Residue replacements in a minibinder against Mpv17

Target, the Caenorhabditis mitochondrial inner membrane protein Mpv17: MSFINRILHRYPLPTKMFLAGTIAAGGDIFTQLLEKQSEWNYKRTARFFTLATFFTVPVLNIWHKKVLERIFYKNNMHKTVFLRVFLDQLIFSPLIMAGILMNLRVLEGFSISQSYEKMKKQWFQLYLTSLTFLPAIQFINFYFIPPIYRILLLQFVAFFWNSYLSWKTQKKIEN

Starting binder, 72 residues: QKKLKFKKILLILNLIQGIPPGEAVEIVEFEIKLAKKSGMSKEDKKEIEEMKAIVAKYYGYKSYDELKKALN

Co-folded model of the target and the binder:
């Protein structure tokens, strides 16, 4: 308990990075189990871990600190939550989704030009998918989940989102 | 009481997600209310004071009361 608390207080960014990387890796492993692969593709899992740990979380941390933490209406938590969800879904989500796809394809060994073309094919569908349910989940989390458990819902959703992302981006298209 | 120890870990996880200080205070105040309803034991009071200290320290305040005053 005391040791864990010291690490969390002193090293919040490394803790976020490791947690998110683990959840992303778990999501990919879950997807590989559902695909009934005969062998575990650990390189694929490692790519999702690396992406979450070294790209997604650093960028998200900057977004939270420079934008979302500055948005606070002391007497109107509804307005605060709405505006943060709005900025997340309309500004940050499309940008981070494009970045995630670019980095994923580069990690798979494609050139930057090839990665850009592949990113364009999937970017909007992935963004629209997130837009259909993530704002609703954030709304449910704020209004119906006891405040201290809100993190658990977010991590639960993050696991399945990473599983979906793995399924959607790693699916072979033979046309 | 064992729930409050686990809840300290959850509190820290919420803080590192980047919640605003007002939401962090909301979490602590909600847990104080729950602890009062189930009978505030000596262990409950200790754990709640630790939660207050965690939140105050995270946002850079000397005490939880100073954090609450800044939010008013």
């Amino acid at each position: 308990m005391s040791f864990i608390n010291r690490i969390l207080h002193r090293y919040p960014l490394p803790t976020k990075m490791f947690l998110a990387g683990t959840i992303a890796a778990g999501g990919d492993i879950f997807t590989q189990l559902l695909e009934k692969q005969s062998e575990w593709n650990y390189k694929r899992t490692a790519r999702f871990f690396t992406l979450a740990t070294f790209f997604t979380v650093p960028v998200l941390n900057i977004w939270h600190k420079k934008v979302l933490e500055r948005i606070f209406y002391k007497n109107n938590m509804h307005k605060t939550v709405f505006l943060r969800v709005f900025l997340d879904q309309l500004i940050f989500s499309p940008l981070i989704m494009a970045g995630i796809l670019m980095n994923l394809r580069v990690l798979e060994g494609f050139s930057i030009s090839q990665s850009y073309e592949k990113m364009k094919k999937q970017w909007f569908q992935l963004y629209l998918t997130s837009l259909t349910f993530l704002p609703a989940i954030q709304f449910i989390n704020f209004y119906f989940i006891p405040p201290i458990y809100r993190i658990l819902l977010l991590q639960f959703v993050a696991f399945f989102w990473n599983s979906y992302l793995s399924w959607k981006t790693q699916k072979k298209i033979e046309n | 009481q064992k729930k409050l120890k686990f809840k300290k870990i959850l509190l820290i996880l919420n803080l590192i997600q980047g919640i605003p200080p007002g939401e962090a205070v909301e979490i602590v105040e909600f847990e104080i209310k729950l602890a009062k309803k189930s009978g505030m034991s000596k262990e409950d009071k200790k754990e709640i004071e630790e939660m207050k200290a965690i939140v105050a320290k995270y946002y850079g305040y000397k005490s939880y009361d100073e954090l609450k005053k800044a939010l008013n």

The binder's first helix lies against the target's N-terminal region, from Asn5 to Lys16, and a hydrophobic patch of target Ile148, Tyr149, Ile151 and Leu152. Its second helix covers target Pro146, Pro147 and Ile148 and forms salt bridges with target Arg150. All structures and effects here are computed predictions, not measurements. Each design is made from the parent, the best binder so far, and every replacement is in the binder.

Replacement p.Glu31Met changes a second-helix glutamate that rests on target Ile148. It would seem to leave predicted affinity lower, and the parent stays. The binder can no longer be placed reliably on the target, so no contacts explain why a more hydrophobic side chain does worse.

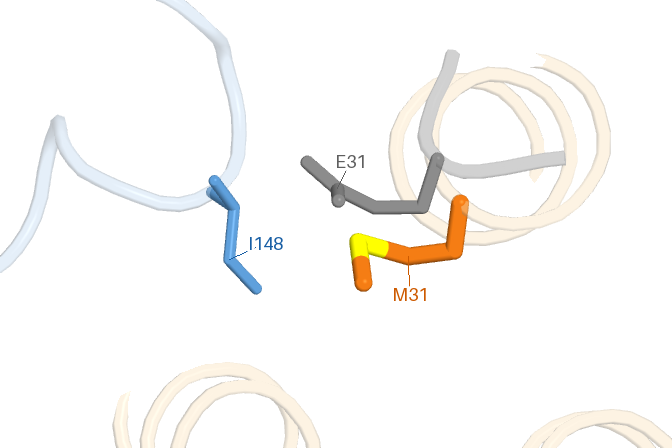
Binder p.Glu31Met beside target Ile148, with the old side chain gray, the new one orange and the target blue. These views use one predicted model apiece and draw its polar contacts as dashes; only those that persist from model to model count as bonds in the text.

Replacement p.Ile9Asn alters a first-helix residue with no stable target contact. Compared with the parent, it produces about equivalent predicted binding and is not kept. Asn9 also finds no partner, and the loss of bonds elsewhere to target His64 and Arg150 appears to cost little.

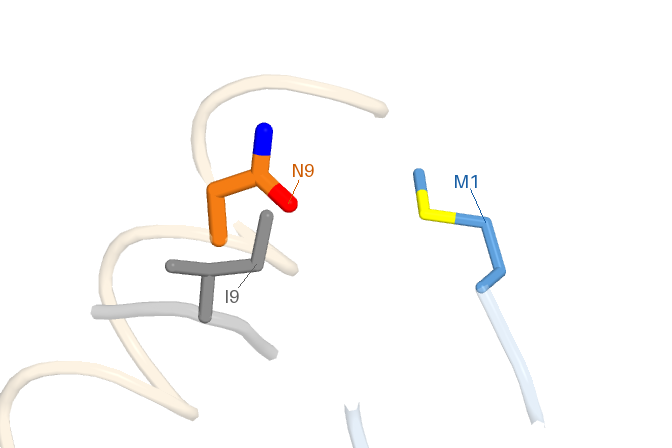
Binder p.Ile9Asn with target Met1.

The next design combines p.Lys5Glu, p.Ile9Met and p.Asn14Gln in the first helix. Of the old residues, only Asn14 engages the target, hydrogen bonding to its Ile148 backbone and touching its Ile151. In comparison to the parent, this binder shows a gain in predicted affinity and becomes the parent. Glu5 hydrogen bonds to target Ser2 and Asn5, Met9 meets target Leu8, and the longer Gln14 reaches the backbone of both target Pro147 and Ile148. Anchoring both parts of the site probably helps, though no single replacement can be credited.

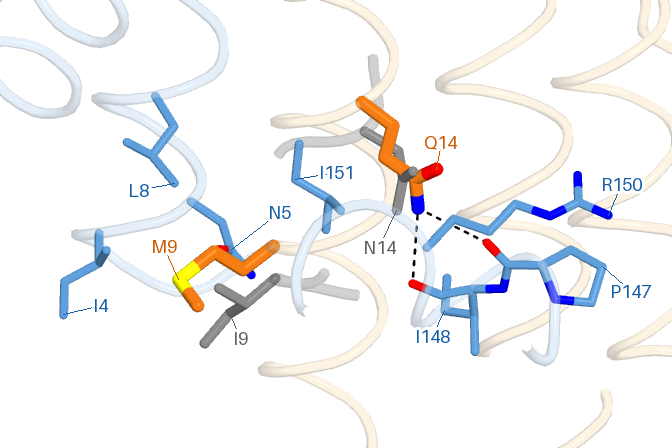
Binder p.Asn14Gln and p.Ile9Met with target Asn5, Leu8, Pro147, Ile148 and Ile151.

Replacement p.Gln14Phe exchanges the amide that bonds to that target backbone for an aromatic ring. In silico, affinity declines sharply relative to the parent, so Gln14 stays. No dependable binding arrangement emerges. Phenylalanine cannot supply those hydrogen bonds and may also be too bulky.

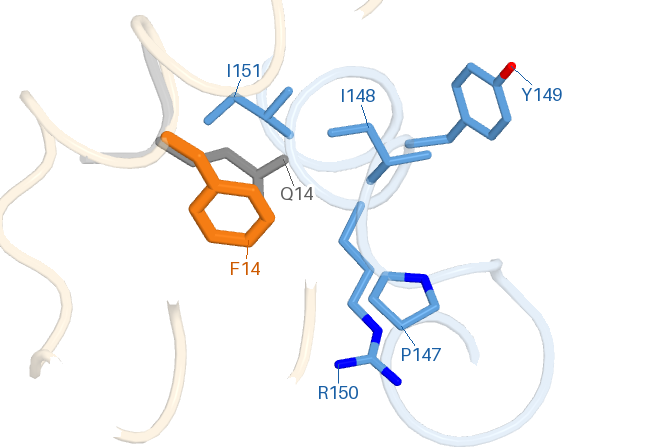
Binder p.Gln14Phe with target Pro147 through Ile151.

Replacement p.Ile19Val shortens a loop residue that grazes target Arg84. It would seem to leave predicted affinity where it was, and Ile19 stays. Valine makes the same faint contact, suggesting that the extra carbon contributes little.

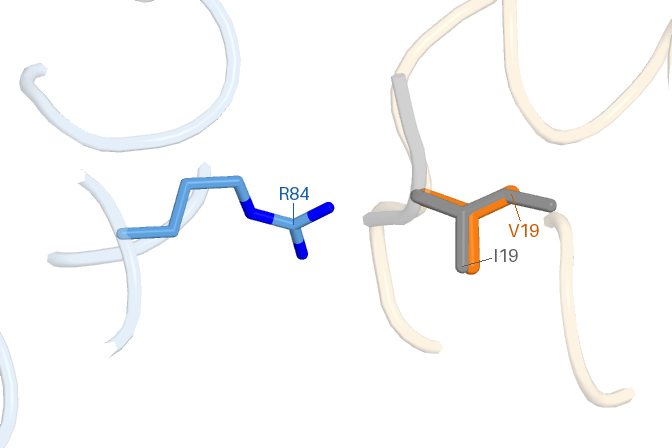
Binder p.Ile19Val with target Arg84.

Replacement p.Leu13Ala trims a first-helix leucine lying against target Leu8. Compared with the parent, it produces looser predicted binding and is dropped. Ala13 only brushes target Ile151, binder Glu23 switches its salt bridge from target Arg150 to Arg84, and contacts with target His9 and Phe72 disappear. Leucine's bulk may help seat the helix.

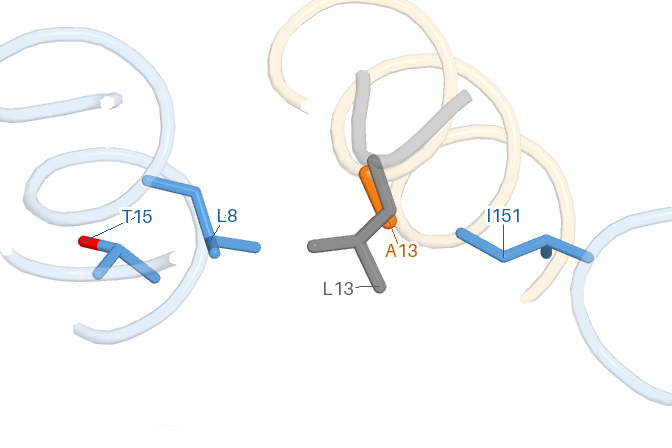
Binder p.Leu13Ala with target Leu8, Thr15 and Ile151.

Replacement p.Ile16Ala trims the residue one turn along, which touches target Pro12, Thr15 and Lys16. In comparison to the parent, this binder shows a gain in predicted affinity and is carried forward. Ala16 still meets target Pro12 and Thr15, while the backbone hydrogen bond to target Lys16 passes to binder Gln17. In the binder's third helix, the Ile54 backbone now bonds to target His9, and Tyr58 reaches target Pro12. The small side chain plausibly lets that helix approach.

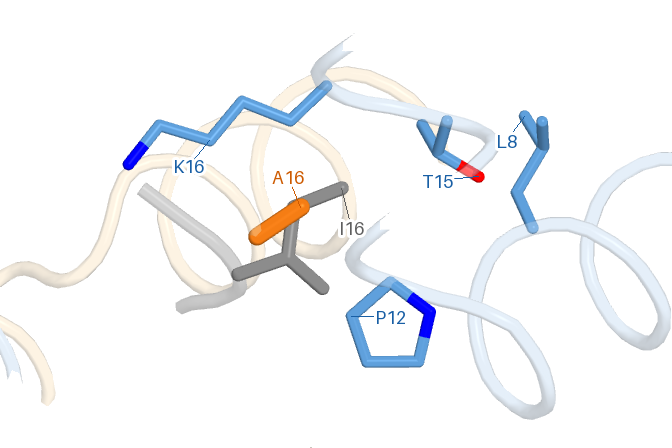
Binder p.Ile16Ala with target Leu8, Pro12, Thr15 and Lys16.

Replacement p.Ile27Met changes a second-helix residue nestled against target Pro147 and Ile148. In silico, affinity declines relative to the parent, which is retained. Met27 keeps only the proline contact. A compact, branched side chain probably fits beside target Ile148 better than a long, flexible one.

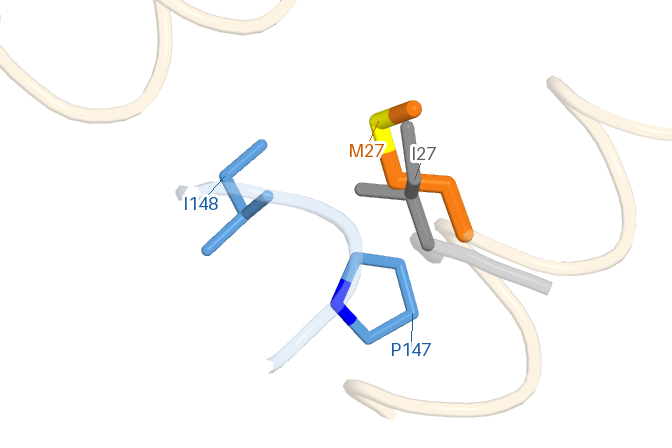
Binder p.Ile27Met with target Pro147 and Ile148.

Replacement p.Leu34Glu puts a charge at a second-helix position with no persistent target contact. It would seem to leave predicted affinity about unchanged, and is not kept. Glu34 also stays off the target, which likely explains the tolerance.

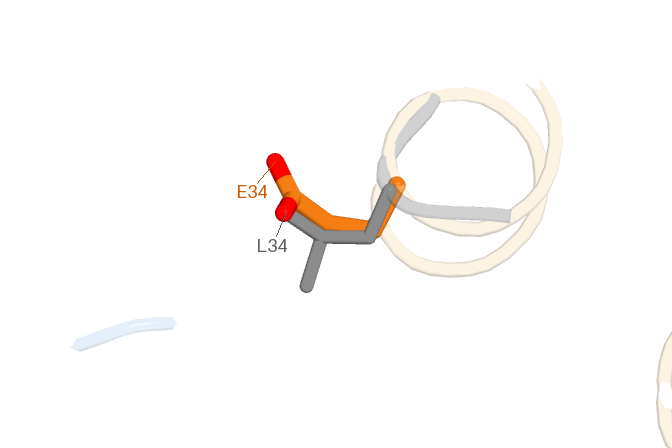
Binder p.Leu34Glu, with no target residue near enough to draw.

Replacement p.Ile19Phe enlarges the loop residue that skims target Arg84. Compared with the parent, it produces much looser predicted binding and is dropped. Phe19 scarcely reaches target Glu69. The first helix gains some contacts but loses others, including a hydrogen bond from Glu5 to target Ser2 and the packing of Ala16 against target Thr15. Since valine is tolerated, the ring's bulk may be shifting the loop and adjoining helix.

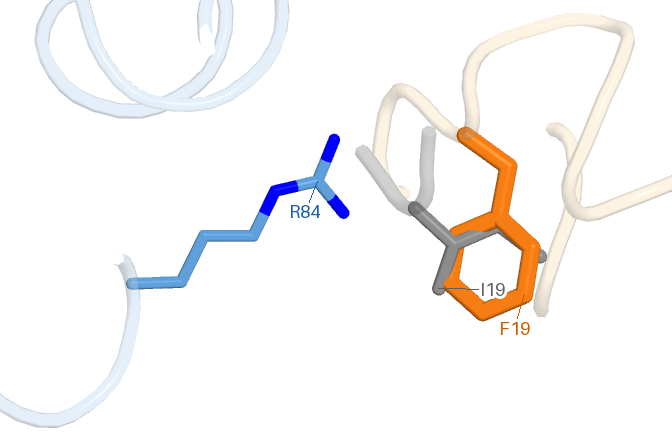
Binder p.Ile19Phe with target Arg84.

The next design combines p.Leu10Ile, p.Leu11Lys and p.Tyr61Met. In the first helix, Leu10 sits among target Ile148, Tyr149, Ile151 and Leu152, and Leu11 grazes target Ile148. Binder Tyr61, in a loop, has no stable target contact. In comparison to the parent, this binder shows a large loss of predicted affinity and is discarded. Its placement is too uncertain to assign contacts. Reshaping the central Leu10 or adding charge beside the hydrophobic patch could be responsible, but the effects cannot be separated.

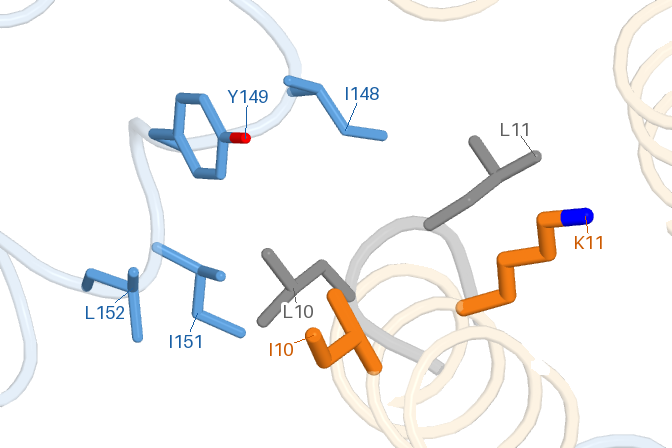
Binder p.Leu10Ile and p.Leu11Lys laid onto the parent's pose, with target Ile148, Tyr149, Ile151 and Leu152.

Replacement p.Leu4Met changes a residue early in the first helix that has no lasting target contact. In silico, affinity improves over the parent, and this design takes its place. Met4 has no lasting contact either, so the contacts leave the gain unexplained.

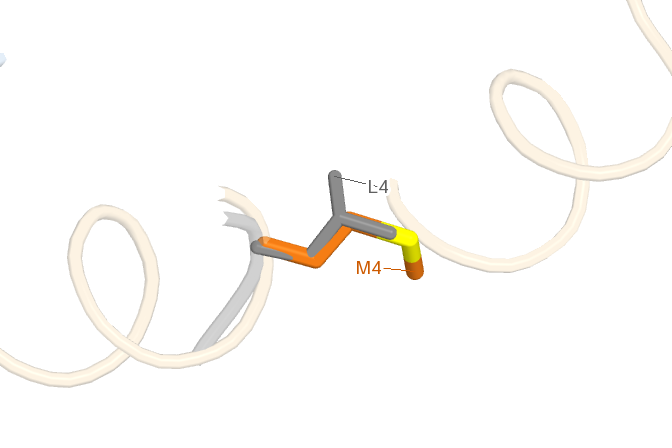
Binder p.Leu4Met, with no target residue near enough to draw.

Replacement p.Pro20Met alters a loop proline lightly touching target Phe72, Tyr73 and Arg84. It would seem to leave predicted affinity where it was, and Pro20 stays. Met20 lies against target Leu68, Glu69, Phe72 and Arg84. The added packing may be offset by the loss of proline's rigidity.

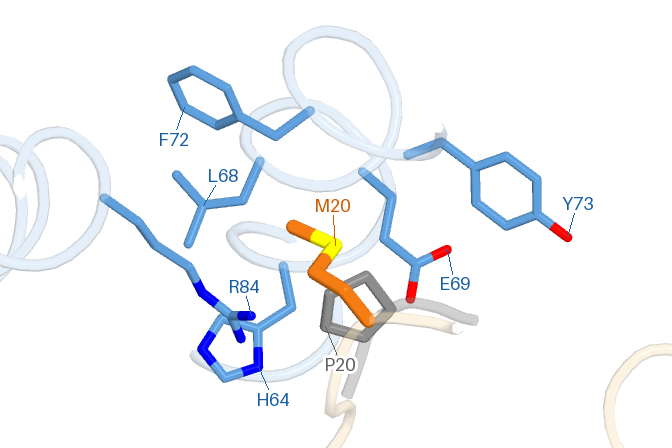
Binder p.Pro20Met with target Leu68, Glu69, Phe72, Tyr73 and Arg84.

Replacement p.Phe30Ser removes a second-helix ring covering target Pro146 and Pro147. Compared with the parent, it produces roughly equivalent predicted binding and is not adopted. Ser30 touches only target Pro147, so covering the other proline appears dispensable.

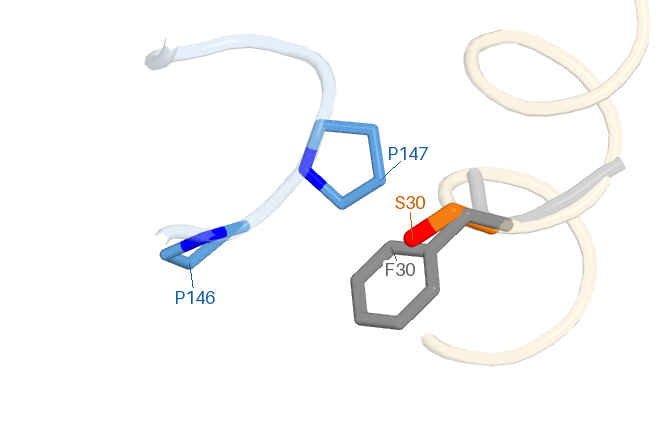
Binder p.Phe30Ser with target Pro146 and Pro147.

Replacement p.Ile27Val shortens the side chain resting on target Pro147 and Ile148. In comparison to the parent, this binder shows essentially no change in predicted affinity, and Ile27 stays. Unlike methionine, valine keeps both contacts, supporting the idea that branching near the backbone suits this spot.

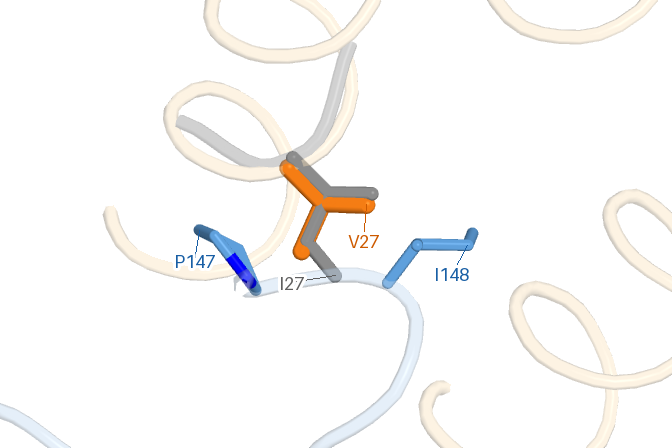
Binder p.Ile27Val with target Pro147 and Ile148.

The next design combines p.Glu26Gln, p.Ile27Arg and p.Phe30Met in the second helix. All three old residues touch target Pro147. Glu26 also pairs with target Arg150, Ile27 meets target Ile148, and Phe30 meets target Pro146. In silico, affinity declines steeply relative to the parent, which stands. Gln26 loses the salt bridge and touches target Phe72, while Arg27 and Met30 pack only against target Pro147. Arg27 also brings positive charge near target Arg150. Trading attraction for repulsion is a likely cause, although no replacement is tested alone.

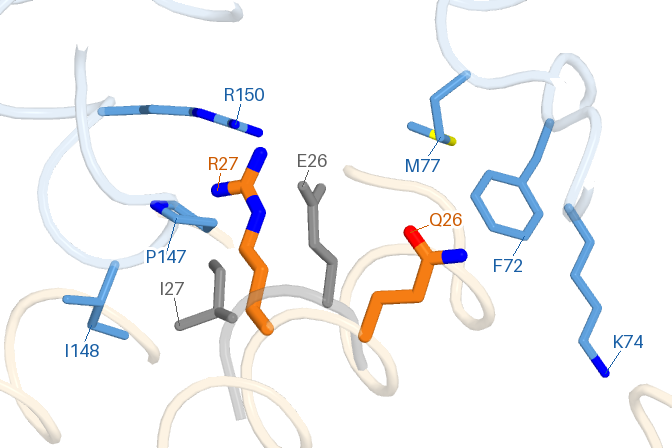
Binder p.Glu26Gln and p.Ile27Arg with target Phe72, Pro147, Ile148 and Arg150.

Another design combines p.Glu5Lys, p.Ile12Leu and p.Ala16Met in the first helix. Glu5 hydrogen bonds to target Ser2 and Asn5, Ile12 touches target Asn5, Leu8 and His9, and Ala16 touches target Pro12 and Thr15. Together they would seem to leave predicted affinity far lower, and the parent stays. Lys5 only grazes target Asn5, and Leu12 keeps the same partners. Met16 adds contacts with target Leu8 and Lys16, but the binder's third helix loses target Met1 and His9. Lost hydrogen bonds at position 5 and renewed bulk at 16 may both contribute.

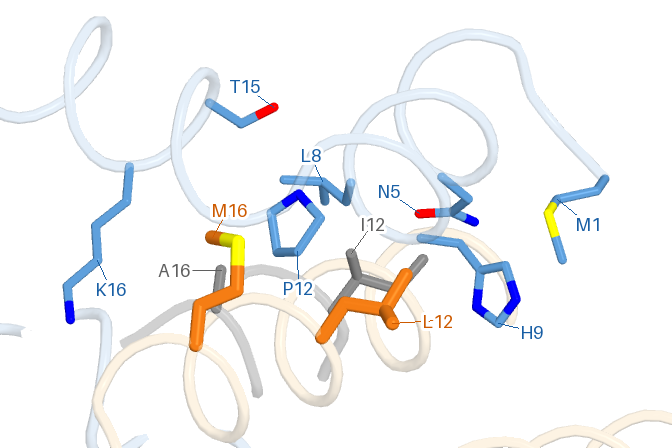
Binder p.Ala16Met and p.Ile12Leu with target Asn5, Leu8, His9, Pro12, Thr15 and Lys16.

The best design overall carries p.Leu4Met, p.Lys5Glu, p.Ile9Met, p.Asn14Gln and p.Ile16Ala. It is predicted to bind far better than the starting binder, with a confidently modelled interface.

Final binder: QKKMEFKKMLLILQLAQGIPPGEAVEIVEFEIKLAKKSGMSKEDKKEIEEMKAIVAKYYGYKSYDELKKALN

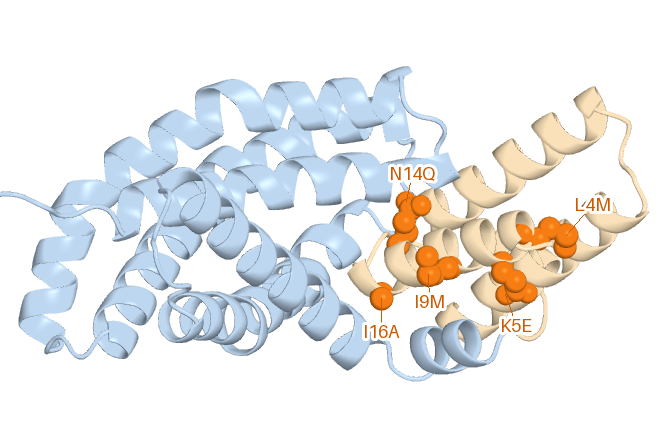
The final complex, with the target pale blue, the binder pale orange and side chains that differ from the start as orange spheres.

The predictions favor a first helix that bridges the target's N-terminal region and its hydrophobic patch around Ile148. Binder Leu10 fills the patch, Gln14 offers an amide to the neighboring target backbone, and leucine does better than alanine at 13. Toward the target's N-terminus, binder Glu5 accepts hydrogen bonds while Met9 and Ile12 provide hydrophobic packing, although Glu5, Met9 and Gln14 bring their gain as a group. A small residue at binder position 16 appears to admit the third helix, and Met4 is favored for no evident reason.

On the binder's second helix, the predictions favor an acid at 26 facing target Arg150, isoleucine or valine at 27, and glutamate over methionine at 31. Binder positions 20, 30 and 34 tolerate the single replacements tried. The predictions argue against phenylalanine at 14 or 19 and methionine at 27, and, less certainly because the evidence comes from combinations, against positive charge at 5, 11 or 27.